A nanobody against the C-terminal domain of NifU

A phenylalanine, set beside a proline on a helix, is the landmark of this site on a NIF system FeS cluster assembly NifU C-terminal domain-containing protein. The binder is a nanobody. All structures and binding effects described here come from prediction rather than measurement.

Target: MNKDLLKKKVESALEEIRPFLLSDGGDISLLSINDNIVKVQLMGNCVSCTVNQMTLKNGVEMTIKNHAPQIKEVISVE

Starting binder: QVQLVESGGGLVQAGGSLRLSCAASGRTFSTHAMGWFRQAPGKERDIVAAINSNGVRTYYADSVKGRFTISRDNAKNTVYLQMNSLKPEDTAVYYCNAISFDYEKGYFVSSWGQGTQVTVSS

Modelled complex:
Amino acid sequence: MNKDLLKKKVESALEEIRPFLLSDGGDISLLSINDNIVKVQLMGNCVSCTVNQMTLKNGVEMTIKNHAPQIKEVISVE
Amino acid sequence: QVQLVESGGGLVQAGGSLRLSCAASGRTFSTHAMGWFRQAPGKERDIVAAINSNGVRTYYADSVKGRFTISRDNAKNTVYLQMNSLKPEDTAVYYCNAISFDYEKGYFVSSWGQGTQVTVSS
Repeated sequence: MNKDLLKKKVESALEEIRPFLLSDGGDISLLSINDNIVKVQLMGNCVSCTVNQMTLKNGVEMTIKNHAPQIKEVISVE
Repeated sequence: QVQLVESGGGLVQAGGSLRLSCAASGRTFSTHAMGWFRQAPGKERDIVAAINSNGVRTYYADSVKGRFTISRDNAKNTVYLQMNSLKPEDTAVYYCNAISFDYEKGYFVSSWGQGTQVTVSS
């Protein structure tokens, strides 16, 4: 398994999302990738104010899976 | 689909200024957040600045804060990056990015420009 390639694909997905989050007062960071499970941290005051939390978490997961189809699950912490 | 074209790059002496433009076409520009990224050879692409869809909120990376200004003109479908007090470390290819959430597809949709080279000589 090429962990470096998988990490780059996941990081690419997060970088695409960051302008949306950052310009809205939020941010996102990669915490870990283990066994094709990604953990991310959603940060900032406006994350819950601008977009429904469930919609945002699902959108982040789907965006990551589009870049890295082998990812099984994305866990979002706040 | 939003198509993006950057312009305004070039060679400039340290301490100088450049203004980058990113013209958008195709789809509604006013629903997208916009970002500027840069990538130097052998390095990862990093965000430089971002602006929300109506232009009210902005973000700047610490390395450019106070020197760079992002702005947008929704009537012209254009986003700008004014770069002042340029340093050799600012040398990179600069990319414009447009992103919105697609409620029908349930994920983020983004478009990238081809990039414009900025070279800052000492």

Numbering runs sequentially along each chain, without an antibody scheme. The landmark, target F20, lies in a helical stretch from E16 to D24, and a second stretch from T55 to N66 supplies much of the remaining site. Each mutant is compared with the parent sequence, the best design up to that point.

With F108G installed, the binder is predicted to be far inferior. In the parent sequence this CDR3 phenylalanine lies against target I17, F20, L56 and G59, and its backbone hydrogen-bonds to T63. The mutant has no reliable pose, which suggests that the ring anchors the loop in a hydrophobic hollow that glycine leaves empty.

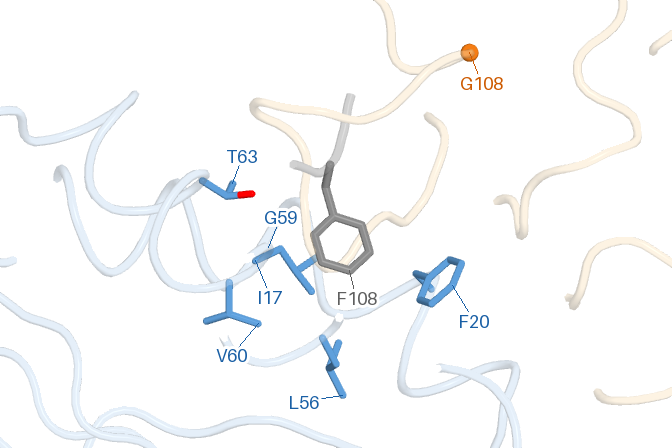
F108G, laid onto the earlier pose near target I17, F20, L56 and T63, with the old side chain gray, the new one orange and target residues blue. In every panel, a dashed line is a polar contact in that particular model; the text goes by what most predictions agree on, which may be fewer bonds.

Carrying S110W, the binder is impaired in predicted binding. The CDR3 serine hydrogen-bonds to target E16. Tryptophan touches E16 and T63 but loses that bond, and the extra surface apparently does not compensate.

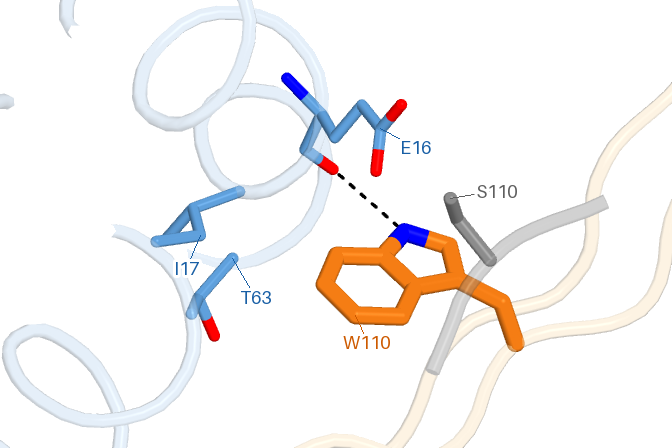
S110W with target E16, I17 and T63.

The CDR2 edit Y59I weakens modelled binding. Both side chains meet target L22, and binder A33, F37 and I47 even gain contacts, so the contacts do not explain the loss. A flat ring may cover the leucine better than a branched chain does.

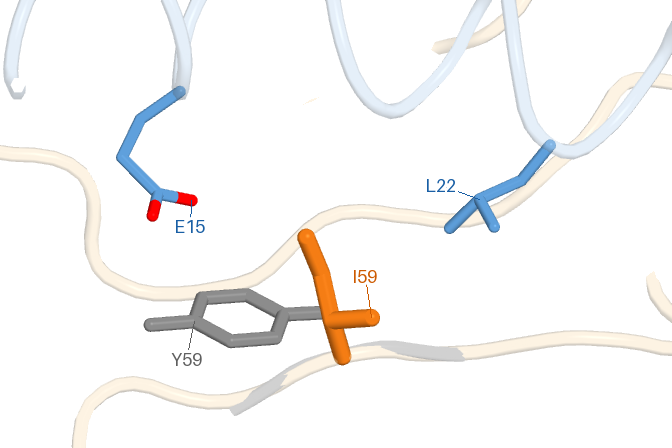
Y59I with target E15 and L22, the old binder laid onto the new pose.

The predicted interaction between the target and the R57K/F101W/F108P mutant suffers greatly. No dependable pose remains. Originally, R57 in CDR2 bonds to the backbone of target D24, and F101 in CDR3 rests on target T55 and G59. Losing the F108 ring could be enough, given the glycine result, but the edits cannot be separated.

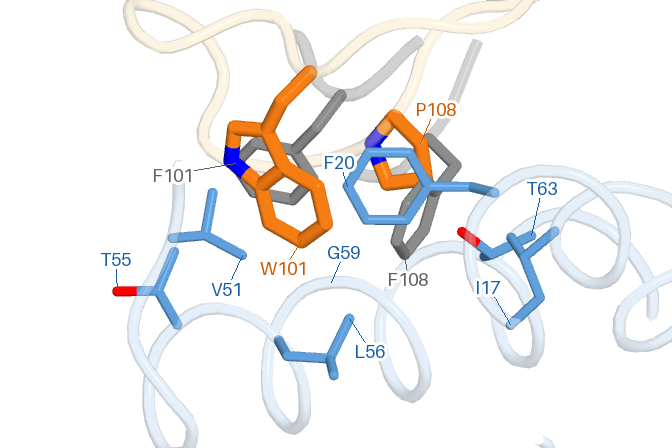
F108P and F101W with target I17, F20, T55, G59 and T63.

H32Y seems, by computation, to enhance affinity, and it enters the parent sequence. Neither histidine nor tyrosine at this CDR1 position holds a steady contact with the target. Any benefit is presumably indirect, perhaps through support of the binding loops.

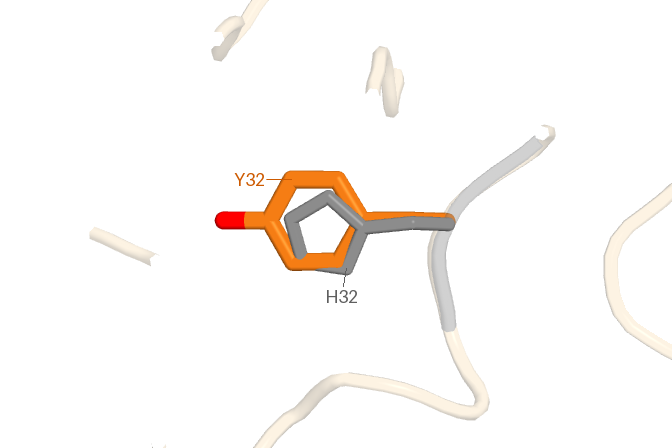
H32Y, with no target residue close enough to draw.

The binder bearing V56A/I99P/S110T is expected to hold the target far less well than the parent sequence does. Position 56 in CDR2 stays clear of the target. In CDR3, proline keeps the contacts of I99 with target P19 and F20 but gives up E16 and I17, while T110 touches E16 without the serine's hydrogen bond. Either change could matter.

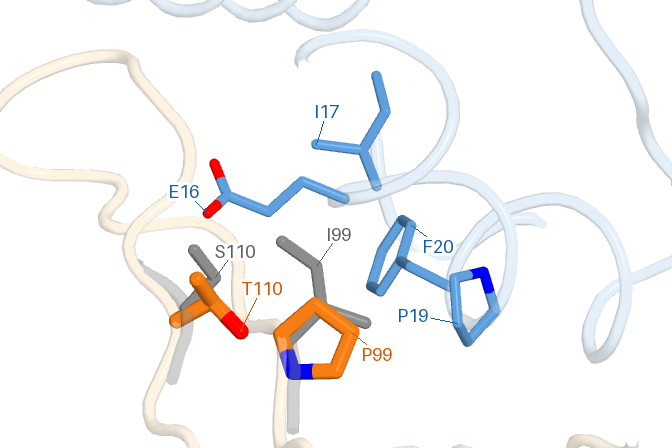
I99P and S110T with target E16, I17, P19 and F20.

With I51L/I99N/G106L installed, the binder is predicted to be much poorer. Positions 51 in CDR2 and 106 in CDR3 at most graze the target, before or after. N99, like proline, loses target E16 and I17, and it puts a polar amide against P19 and F20. That mismatch is a plausible cause, though untested alone.

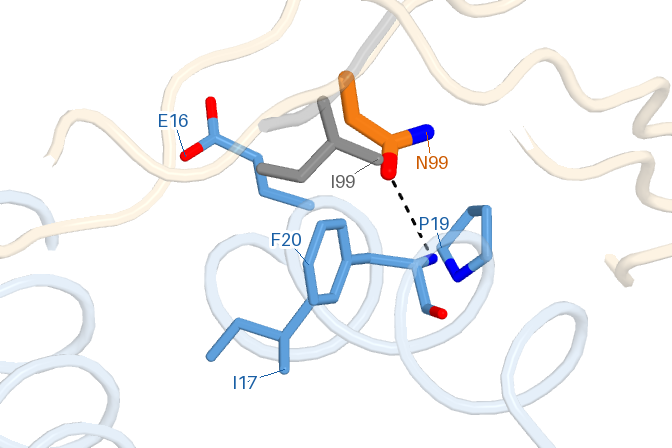
I99N with target E16, I17, P19 and F20.

Carrying A50M/N97L/Y103H, the binder improves in modelled binding, and all three edits join the parent sequence. In CDR2, methionine extends the alanine's contact with target P19 to S23. In CDR3, leucine settles against P19, which asparagine only brushed, while H103 gives up the tyrosine's hydrogen bond to target S48 and its contact with target N52. Binder N52 and R57 gain hydrogen bonds to D24 and S48, respectively. Better nonpolar cover for the proline is an attractive explanation, but the credit belongs to the set.

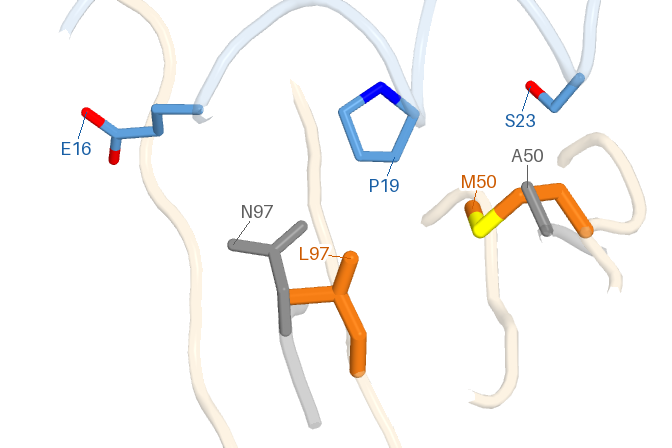
A50M and N97L with target E16, P19 and S23.

The combination R57A/Y59V/Y107T, spanning CDR2 and CDR3, sharply weakens predicted binding. In the parent sequence R57 reaches target D24 and S48, Y59 covers L22, and Y107 lies along M62, T63 and N66. Shortening all three leaves no trustworthy pose, probably because both flanks of the interface lose support together.

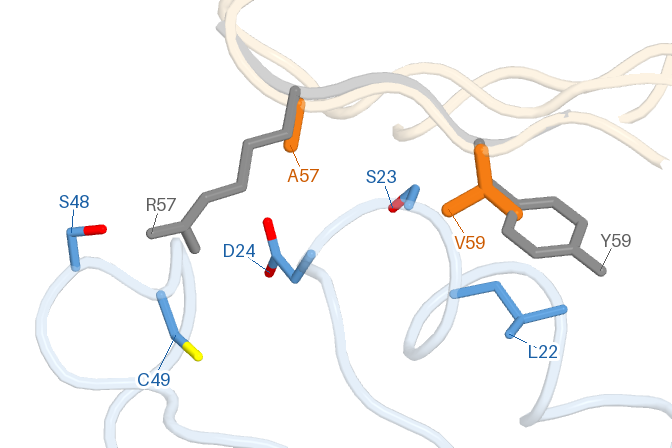
R57A and Y59V, laid onto the earlier pose, with target L22, S23, D24 and S48.

The computed interaction between the target and the A33R/S100G/G106T mutant suffers. In CDR1, arginine keeps the alanine's contact with target F20, adds S23 and forms a salt bridge with D24. In CDR3, position 100 still only skims F20, and T106 gains a firmer contact with target T55 and N58. However, binder N52 and R57 lose their hydrogen bonds to D24 and S48, so the new contacts may merely displace useful ones.

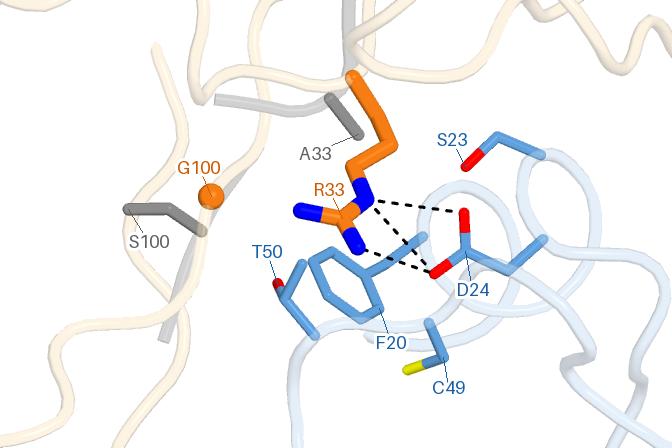
A33R and S100G with target F20, S23 and D24.

Y59F seems to leave predicted affinity about intact, and the parent sequence keeps tyrosine. Phenylalanine covers target L22 too, although binder R57 loses its bond to S48. Taken with the isoleucine result, this suggests that the ring matters more than the hydroxyl.

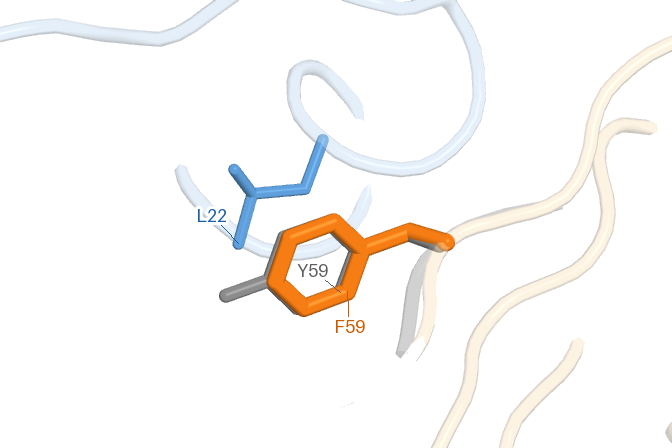
Y59F with target L22.

The binder bearing N52K/S53G/S110I is expected to stick far worse than the parent sequence. In CDR2, lysine trades the asparagine's contact with target S23 and hydrogen bond to D24 for a D24 salt bridge, and G53 drops a faint contact with target T50. I110 touches target E16, but its side chain cannot hydrogen-bond. Again a salt bridge fails to rescue a mutant that sheds other polar contacts.

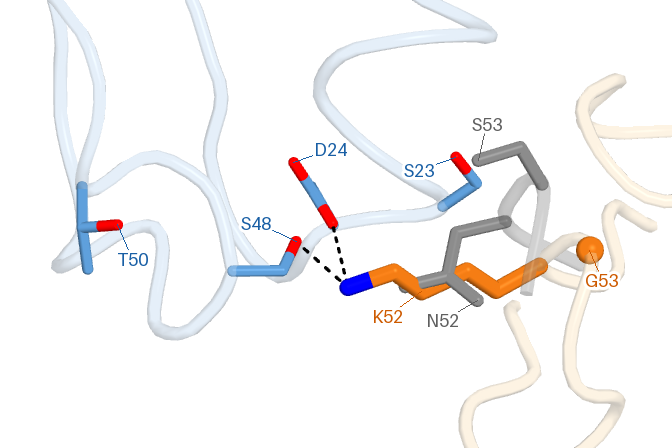
N52K and S53G with target S23, D24, S48 and T50.

With N52H/R57S/F108M installed, the binder is predicted to be greatly inferior. H52 hydrogen-bonds to target D24 and S48, and S57 to the backbone of S23, so CDR2 stays engaged. M108, however, retains only target F20, losing I17, L56, G59 and the backbone bond to T63. The poorly filled hollow is the likeliest cause, though it is not isolated.

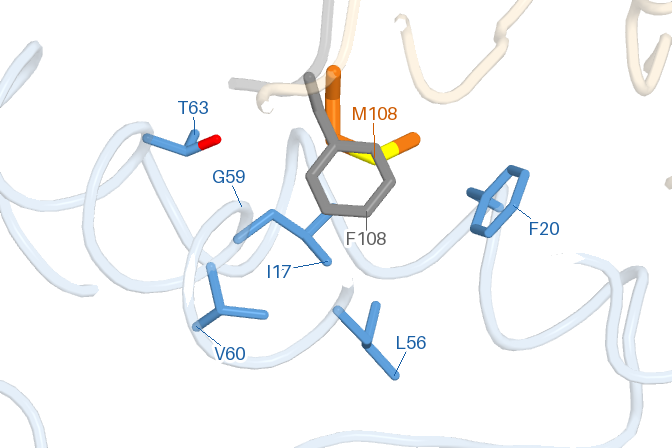
F108M with target I17, F20, L56, G59 and T63.

Carrying I99P alone, the binder is severely impaired in modelled binding. Proline touches target P19 and F20 but loses E16. Binder A33 also leaves F20, and binder N52 leaves S23 and D24, as framework I47 gains contacts. The edit therefore suffices for a large predicted loss, perhaps because a shorter, constrained residue reseats the interface.

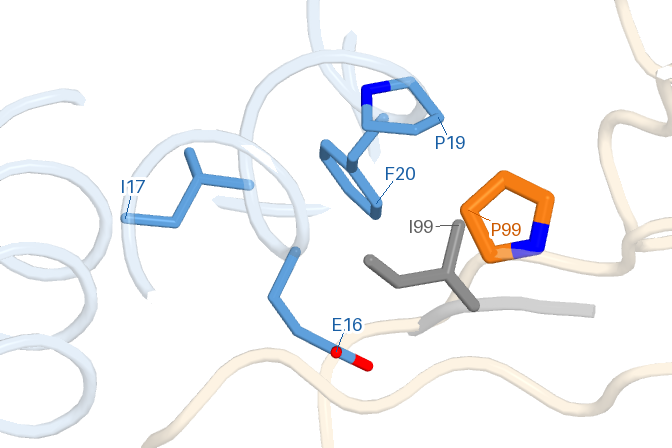
I99P with target E16, I17, P19 and F20.

The CDR3 edit F101L strengthens predicted binding and passes into the parent sequence. Leucine meets the same target residues as phenylalanine, T55 and G59, while binder F108 gains a packing contact with T63. The smaller side chain may fit this helix face more closely and let the anchor settle.

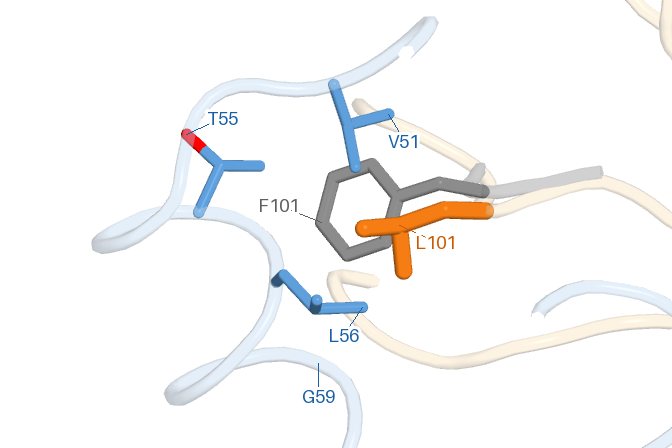
F101L with target V51, T55, L56 and G59.

The predicted interaction between the target and the M50H mutant suffers badly. Histidine still touches target P19 but exchanges S23 for L22. Binder N52 and R57 both lose D24, and A33 loses F20, despite new contacts elsewhere. A rigid, polar ring seems to fit here less well than flexible, nonpolar methionine.

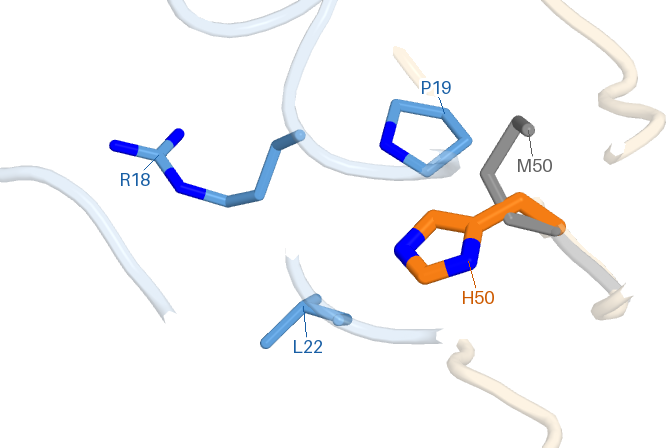
M50H with target R18, P19 and L22, the old binder laid onto the new pose.

The best design carries H32Y/A50M/N97L/F101L/Y103H. It is predicted to bind far better than the starting binder, with a confidently modelled interface.

Final binder: QVQLVESGGGLVQAGGSLRLSCAASGRTFSTYAMGWFRQAPGKERDIVAMINSNGVRTYYADSVKGRFTISRDNAKNTVYLQMNSLKPEDTAVYYCLAISLDHEKGYFVSSWGQGTQVTVSS

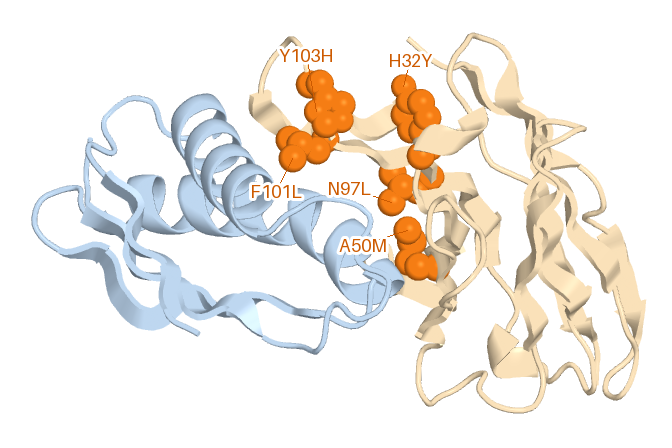
The whole final complex, with the target pale blue, the binder pale orange and side chains that differ from the start as orange spheres.

For this target, the predictions favor a hydrophobic center with precise polar contacts around it. Binder F108 fills the hollow formed by target I17, F20, L56 and V60, and I99 lies against E16 and F20. Leucine is preferred to phenylalanine at 101, an aromatic ring at 59 suits target L22, and tyrosine at 32 helps without steady contact. Nonpolar M50 and L97 cover target P19, although their benefit appears only together with H103. At the rim, S110 hydrogen-bonds to target E16, binder N52 and R57 engage D24, and Y107 rests on M62 and T63.

The predictions argue against removing the ring at 108, and against proline at 99, histidine at 50, isoleucine at 59 and tryptophan at 110. More tentatively, they discourage salt bridges to target D24 that come at the cost of existing hydrogen bonds.